# Tuning a minibinder against a DUF493 domain-containing protein

The target is a DUF493 domain-containing protein from a Spirochaetaceae bacterium.

Target sequence: MEDQAPSCSGPFGGATVNYPVQFDLRIIYLKAEVPADLEARLRDLLKTLEVPCSLIQGVAKPEGRYGRMGARVRVDSALIMKKLYAAVAAIPGVKAVF

Starting minibinder: QEEEHSESSSAGMLFYYRFVLENASKFIAWLEEEVEKEAGEENGKKKKKLLEKLKSKYEQLKRALDKQDITELMKLFKEFIKEVEELLN

Co-folded model of the target and the binder:
Amino acid sequence: MEDQAPSCSGPFGGATVNYPVQFDLRIIYLKAEVPADLEARLRDLLKTLEVPCSLIQGVAKPEGRYGRMGARVRVDSALIMKKLYAAVAAIPGVKAVF
Amino acid sequence: QEEEHSESSSAGMLFYYRFVLENASKFIAWLEEEVEKEAGEENGKKKKKLLEKLKSKYEQLKRALDKQDITELMKLFKEFIKEVEELLN
Repeated sequence: MEDQAPSCSGPFGGATVNYPVQFDLRIIYLKAEVPADLEARLRDLLKTLEVPCSLIQGVAKPEGRYGRMGARVRVDSALIMKKLYAAVAAIPGVKAVF
Repeated sequence: QEEEHSESSSAGMLFYYRFVLENASKFIAWLEEEVEKEAGEENGKKKKKLLEKLKSKYEQLKRALDKQDITELMKLFKEFIKEVEELLN
């Protein structure tokens, strides 16, 4: 049986104490395929999911097919993590989310 | 308590690495298609070599995740990212 109870002790006492995971979300995308407003989409997505973000930076060489974008995020639950990765992977042109 | 701290941190990080590996698998499959399109001369052979190296690193990550070895996962993931950058360069 999967662990479906990130709040098994109740949201008041268990969920926040048990876990945030903080990491650098890494996105690799194809420049020719990605929407011009990728950063704005990422910011909106993080805001909608209530994922705190301290830095969003794009690292893309002028030449080459690929761009990179990174965001330092804090994710408070497995459910939010699943939603985050699914939403970012659904953005056109995104080829990897790490 | 060390057990509780370790378990909470480990569970979240293990879940994070599960997503990393799922995405890495999809990315590698996509890269295989891209490298095959460049089945030209020297550049294609070099990228094929780098892709095989990357796939080997991915397998090491999978084994580290199966062992729930967070320290090894952190080390291997840094190496994986470096190898991705070499291939995309």

All structures and binding outcomes here are computational estimates, and none has been measured.

## 1. H5Y/N89Q

What happens when two binder loop residues, one near each end of the chain, become tyrosine and glutamine?

Prediction: The variant outperforms the start in silico and becomes the running best. Neither position holds a lasting contact with the target, before or after. Elsewhere, binder Y16 gains target V21 while binder F15 loses target K82. These contacts do not explain the gain or show which substitution is responsible.

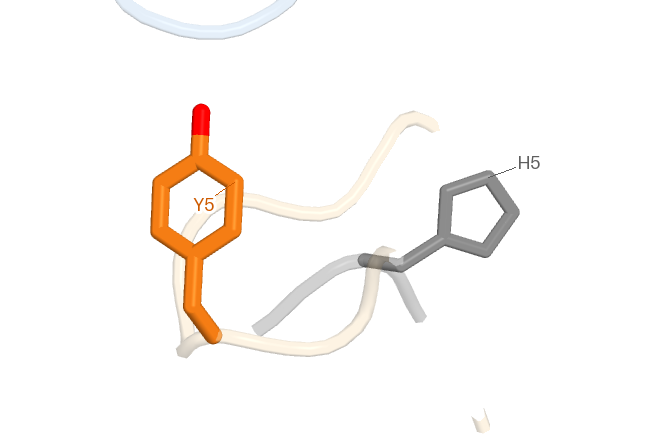
H5Y, with the old binder laid onto the new pose and no target residue near enough to draw; close-ups show old side chains in gray, new ones in orange and target residues in blue. Dashes in these pictures mark polar contacts in a single prediction; a bond that most other predictions lack is treated as absent in the text.

## 2. G12I/Y16L

How does the binder fare with isoleucine and leucine one turn apart in helix 1?

Prediction: The loss is large. Binder G12 only grazed target V21, whereas I12 rests against V17 and V21. Binder L16 keeps target F23 but trades V21 for M81, and the pose shifts. Added bulk at 12 or the loss of tyrosine at 16 could be responsible.

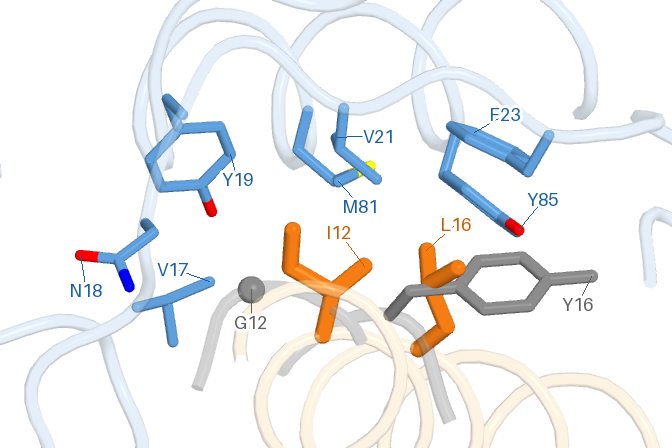
G12I/Y16L among target residues including V17, V21, F23 and M81.

## 3. I81V/Q89I

What follows from valine at 81 in helix 3 and isoleucine at the binder's last position?

Prediction: The pair is deleterious. Binder I81 touched target R26 and F98, but the shorter valine reaches only R26. Binder I89 merely brushes target K61, where glutamine had no regular partner. Losing the F98 contact is a plausible cause, though it is not tested alone.

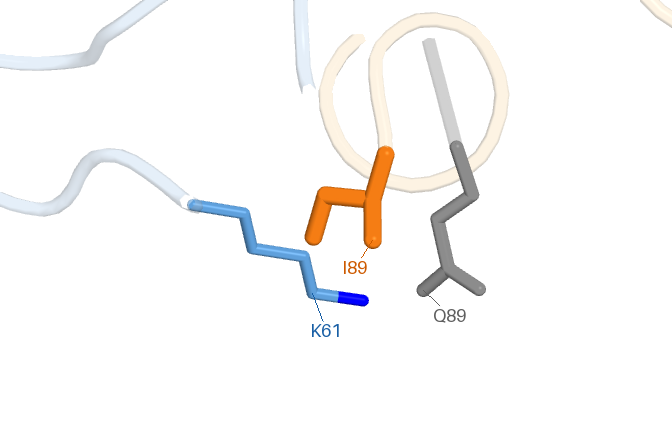
Q89I beside target K61.

## 4. V20D/E38Q

What if helix 1 gains a negative charge at 20 and gives one up at 38?

Prediction: The variant underperforms badly. Binder V20 lightly touched target Y85 and F98, while D20 hydrogen-bonds to Y85 and lies against F98. Binder Q38 loses the salt bridge that E38 made with target R65. The new hydrogen bond may not repay placing a charge among aromatic rings, and the broken bridge may also cost something.

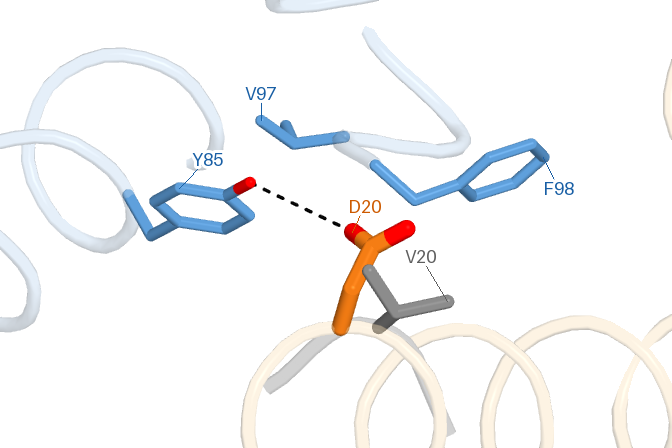
V20D with target Y85, V97 and F98.

## 5. F77M

How does methionine compare with phenylalanine at this helix 3 position?

Prediction: It brings a large loss. Both side chains contact target F98, but binder N23 loses target V97 and binder W30 loses target L30. A flat, rigid ring probably supports this part of the interface better than a flexible chain does.

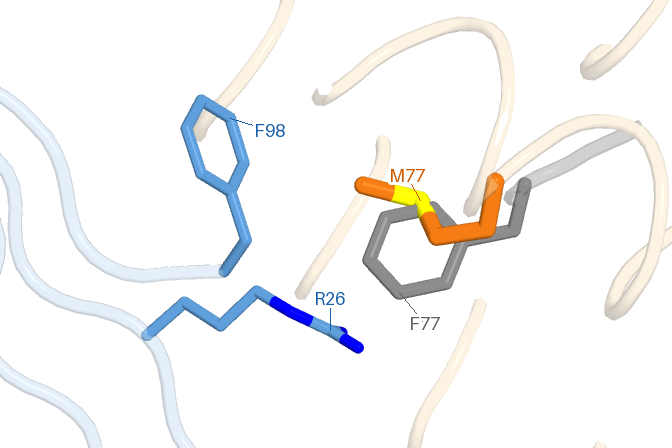
F77M near target R26 and F98.

## 6. A24Y

What does tyrosine do in place of this helix 1 alanine?

Prediction: It is strongly deleterious. Binder A24 sat against target F98, whereas Y24 finds no stable partner on the target. Binder Y16, N23 and F27 also lose contacts with target V21, V97 and K95, respectively. The ring seems too large for the space beside F98.

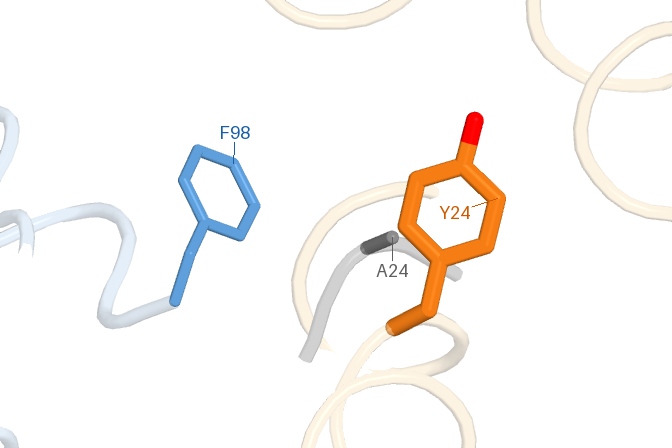
A24Y beside target F98.

## 7. Y16F

What is the effect of removing the hydroxyl from binder Y16?

Prediction: The variant falls far below the running best in silico. F16 keeps target F23 but loses V21, and binder N23 loses target V97. A polar tip may be useful here, an idea that also fits the Y16L variant, although no hydrogen bond from the tyrosine is evident.

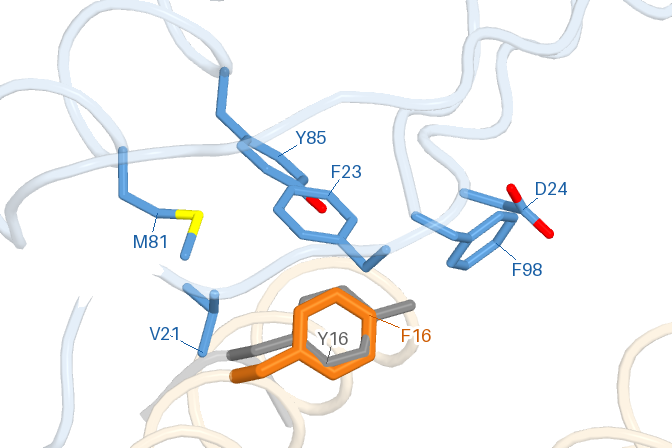
Y16F among target residues including V21, F23, D24 and Y85.

## 8. A24L

How does leucine fare at position 24 of helix 1?

Prediction: It gives a loss, though a smaller one than tyrosine. L24 keeps alanine's contact with target F98, but binder F80 loses its own, and binder N23 and F27 lose target V97 and K95. Extra bulk here probably displaces neighbouring side chains.

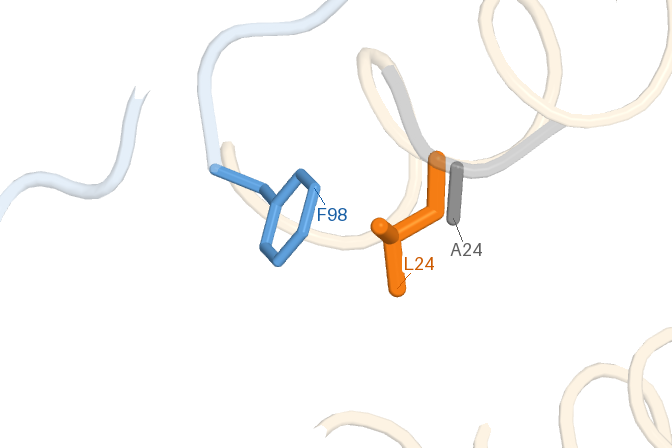
A24L beside target F98.

## 9. L51F/T71I

What comes of phenylalanine in helix 2 together with isoleucine in helix 3?

Prediction: The result is a large loss. Neither position engages the target in either form. Binder E85 gains packing against target R68, and binder W30 loses target L30. These changes do little to explain the outcome, which may arise within the binder's own fold.

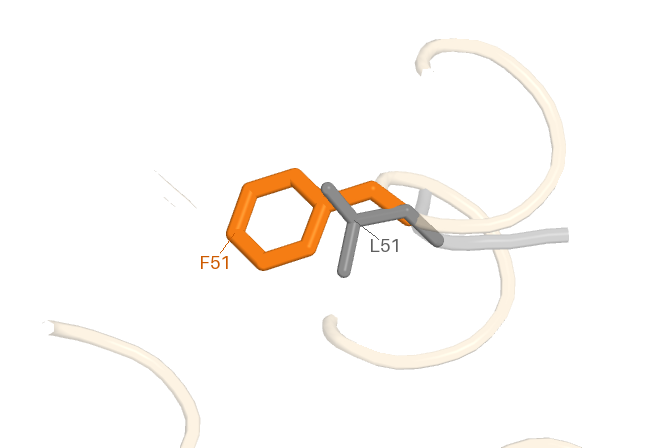
L51F, with no target residue close enough to draw.

## 10. G12A

What does a single methyl group do at position 12 of helix 1?

Prediction: It is strongly deleterious in this design. Glycine's glancing touch on target V21 becomes a fuller contact, and nothing is lost elsewhere, so the contacts leave the result unexplained. With Y16 one turn away, the helix may need to approach the target very closely here.

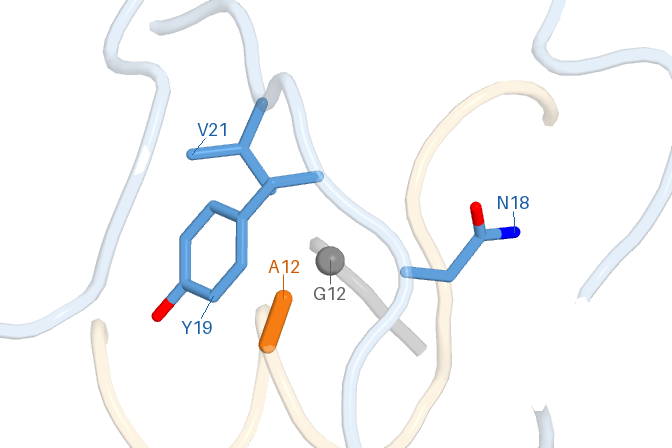
G12A with target N18, Y19 and V21.

## 11. E7P

How does the binder respond to proline in its N-terminal loop?

Prediction: The variant underperforms. Neither E7 nor P7 keeps contact with the target. Binder S9 gains target Y19, while binder Y16 loses target V21. Proline restricts the backbone, so it may alter how the loop leads into helix 1.

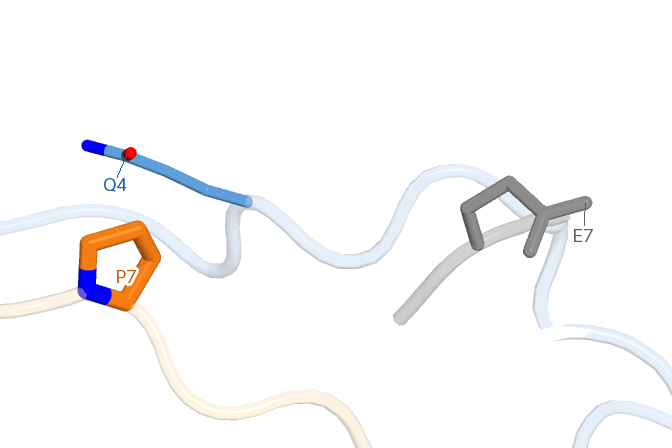
E7P near target Q4, with the old binder laid onto the new pose.

## 12. F77V/L88F

What if helix 3 gives up a ring at 77 and acquires one at 88?

Prediction: The loss is large. Binder V77 no longer reaches target F98. Binder F88 keeps leucine's partners, target I28 and Y66, and adds G67 and R68, but the pose shifts. Given F77M, the missing ring at 77 is a likely contributor, and the effect of F88 alone is unknown.

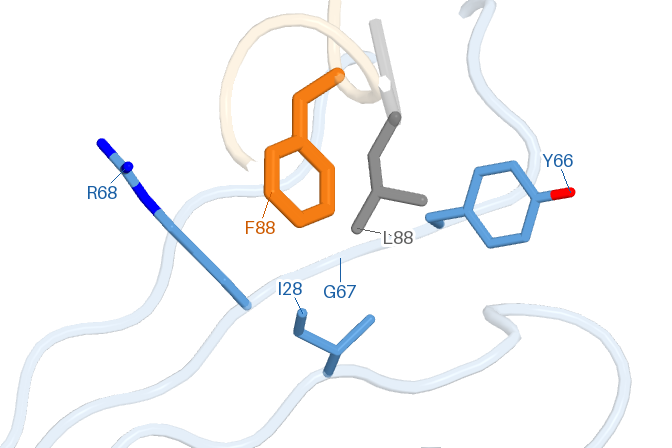
L88F with target I28, Y66, G67 and R68, the old binder laid onto the new pose.

## 13. L88I

How does isoleucine compare with leucine at the end of helix 3?

Prediction: It is beneficial, and the variant becomes the running best, keeping H5Y/N89Q. Binder I88 retains target I28 and Y66 and adds R68. Branching closer to the backbone seems to suit these strand residues without adding volume.

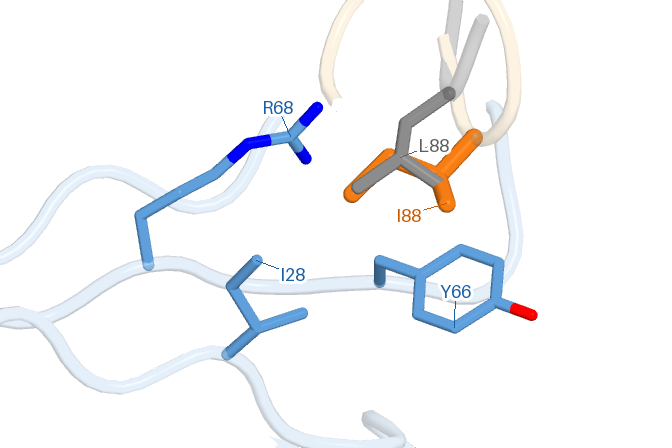
L88I with target I28, Y66 and R68.

## 14. F27W/F77S

What happens with tryptophan at 27 in helix 1 and serine at 77 in helix 3?

Prediction: The variant underperforms by a wide margin. Binder F27 touched target I28, K95, A96 and F98, but W27 keeps only K95 and A96. Binder S77 loses target F98 too. Removing both rings from F98 is a likely cause, though the two effects cannot be separated.

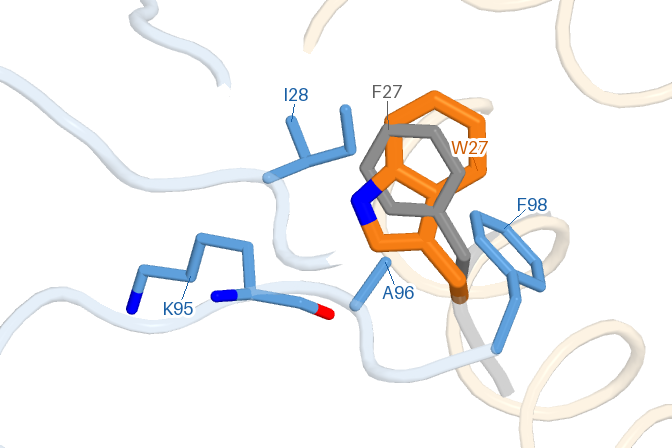
F27W with target I28, K95, A96 and F98.

## 15. S8Q

What does a longer polar side chain do at position 8 of the N-terminal loop?

Prediction: It is neutral, and the running best keeps serine. Binder S8 skimmed target P20, V21 and Q22, while Q8 has no persistent contact. Those light touches apparently contribute little.

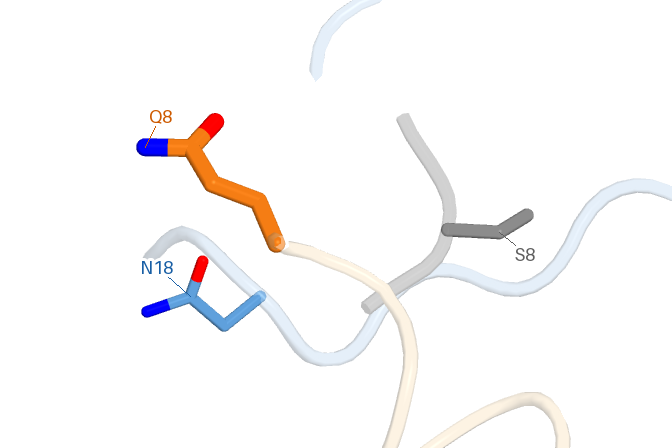
S8Q near target N18, with the old binder laid onto the new pose.

## 16. Y16R

How does arginine fare at position 16 of helix 1?

Prediction: It yields a gain and joins the running best. Tyrosine lay against target V21 and F23. Binder R16 lies along target F23, M81 and Y85, and hydrogen-bonds to Y85 and the backbone of D24. Binder M13 gains target F23, while binder F27 loses target F98.

Arginine's long stem can cover a hydrophobic surface while its tip reaches polar partners. Leucine and phenylalanine cannot form such hydrogen bonds, which may explain the contrast.

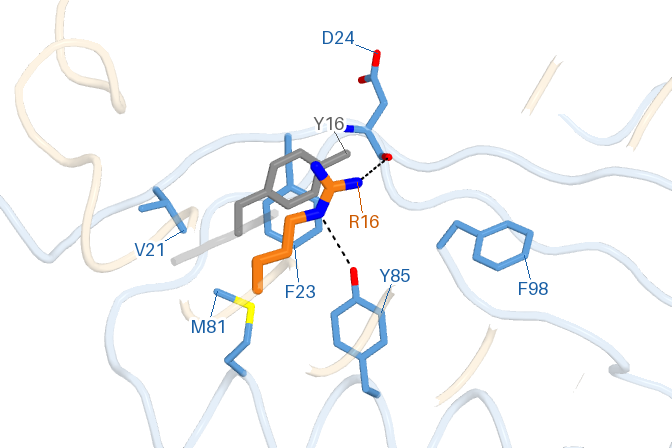
Y16R among target residues including F23, D24, M81 and Y85.

## 17. A24N/F27N

What follows from placing two asparagines in helix 1?

Prediction: The pair is strongly deleterious. Binder A24 just touched target F98, while N24 hydrogen-bonds to the backbone of target V97. Binder N27 keeps phenylalanine's partners, target K95 and A96, and bonds to the K95 backbone. However, the pose shifts, and binder N23, W30 and I81 lose target V97, L30 and R26, respectively. The new bonds apparently fail to make up for the disturbed packing.

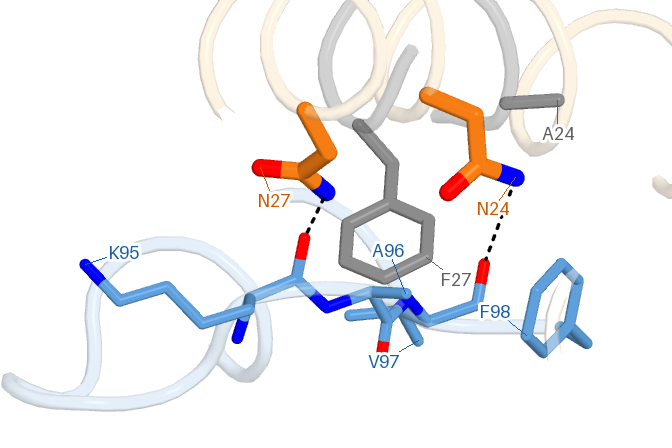
A24N/F27N with target K95, A96, V97 and F98.

## 18. G12A/E72K

With R16 and I88 in place, what does alanine at 12 do alongside a charge reversal in helix 3?

Prediction: The pair is neutral and is not carried forward. Binder G12 grazed target N18, Y19, V21 and M81, and A12 settles against the first three. Position 72 stays clear of the target. Since G12A alone gave a large predicted loss earlier, its effect seems to depend on context. R16 may accommodate it, or E72K may offset it.

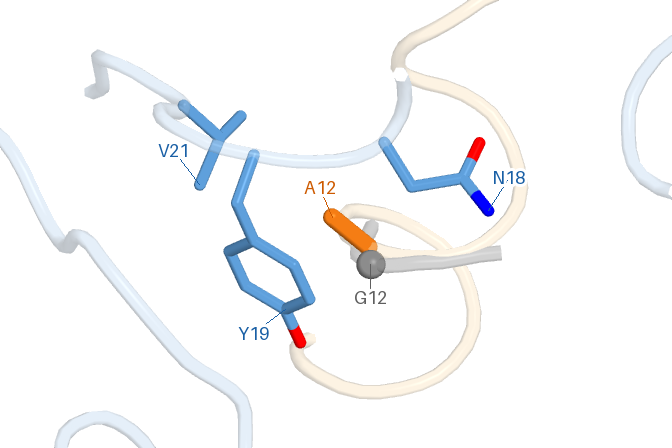
G12A with target N18, Y19 and V21.

## 19. S8Q

What does glutamine at loop position 8 do now that the binder carries R16?

Prediction: It is again neutral, and serine stays. Binder S8 only brushed target V17, and Q8 has no regular partner. Binder W30 loses target Y66 without a clear predicted cost.

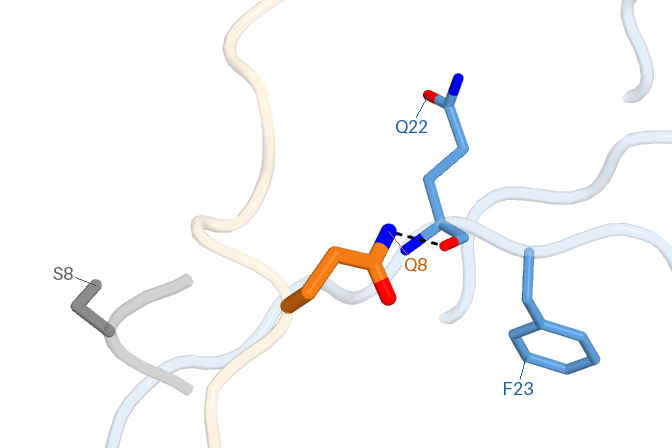
S8Q near target Q22 and F23, with the old binder laid onto the new pose.

## The final design

The best design overall is variant 16, which carries H5Y/Y16R/L88I/N89Q. It shows a large predicted gain over the start, and its interface is modelled with confidence.

Final sequence: QEEEYSESSSAGMLFRYRFVLENASKFIAWLEEEVEKEAGEENGKKKKKLLEKLKSKYEQLKRALDKQDITELMKLFKEFIKEVEELIQ

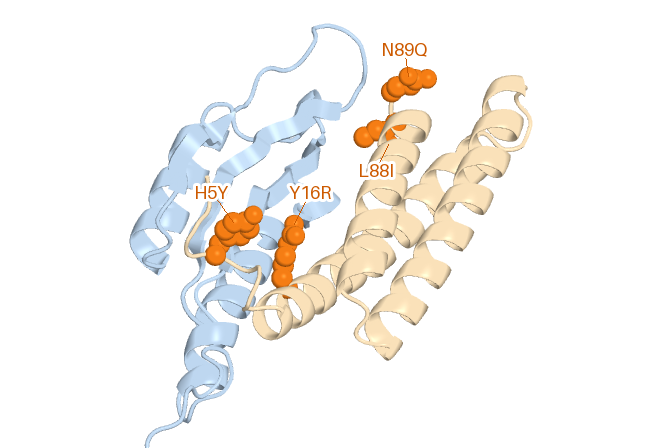
The final complex, with the target in pale blue, the binder in pale orange and side chains that differ from the start as orange spheres.

## What this target wants from a binder

The predictions favor close hydrophobic packing around target F98, supplied by binder V20, F77, F80 and I81. Position 77 does best with phenylalanine, and position 24 with a small alanine. Nearby, binder N23 hydrogen-bonds to the backbone of target V97, F27 covers target K95 and A96, and W30 meets target L30, Y66 and K95.

At position 16, the predictions favor a long side chain with a hydrogen-bonding tip: arginine spans target F23, M81 and Y85 and reaches the D24 backbone. Binder F15 and F19 cover the adjoining target helix. At position 88, isoleucine is preferred to leucine against target I28, Y66 and R68. Binder E2, E34 and E85 form modelled salt bridges with target R72, R65 and R68, respectively, though none is tested by substitution.

The predictions argue against enlarging position 24, removing the ring at 77, putting a purely hydrophobic residue at 16 or placing proline at 7. Glycine is the safer choice at 12. Variants that shorten I81, replace F27 or put a charge at 20 also show predicted losses, though each includes a second substitution. Extra contacts or hydrogen bonds bring no predicted benefit in the variants where the surrounding packing gives way.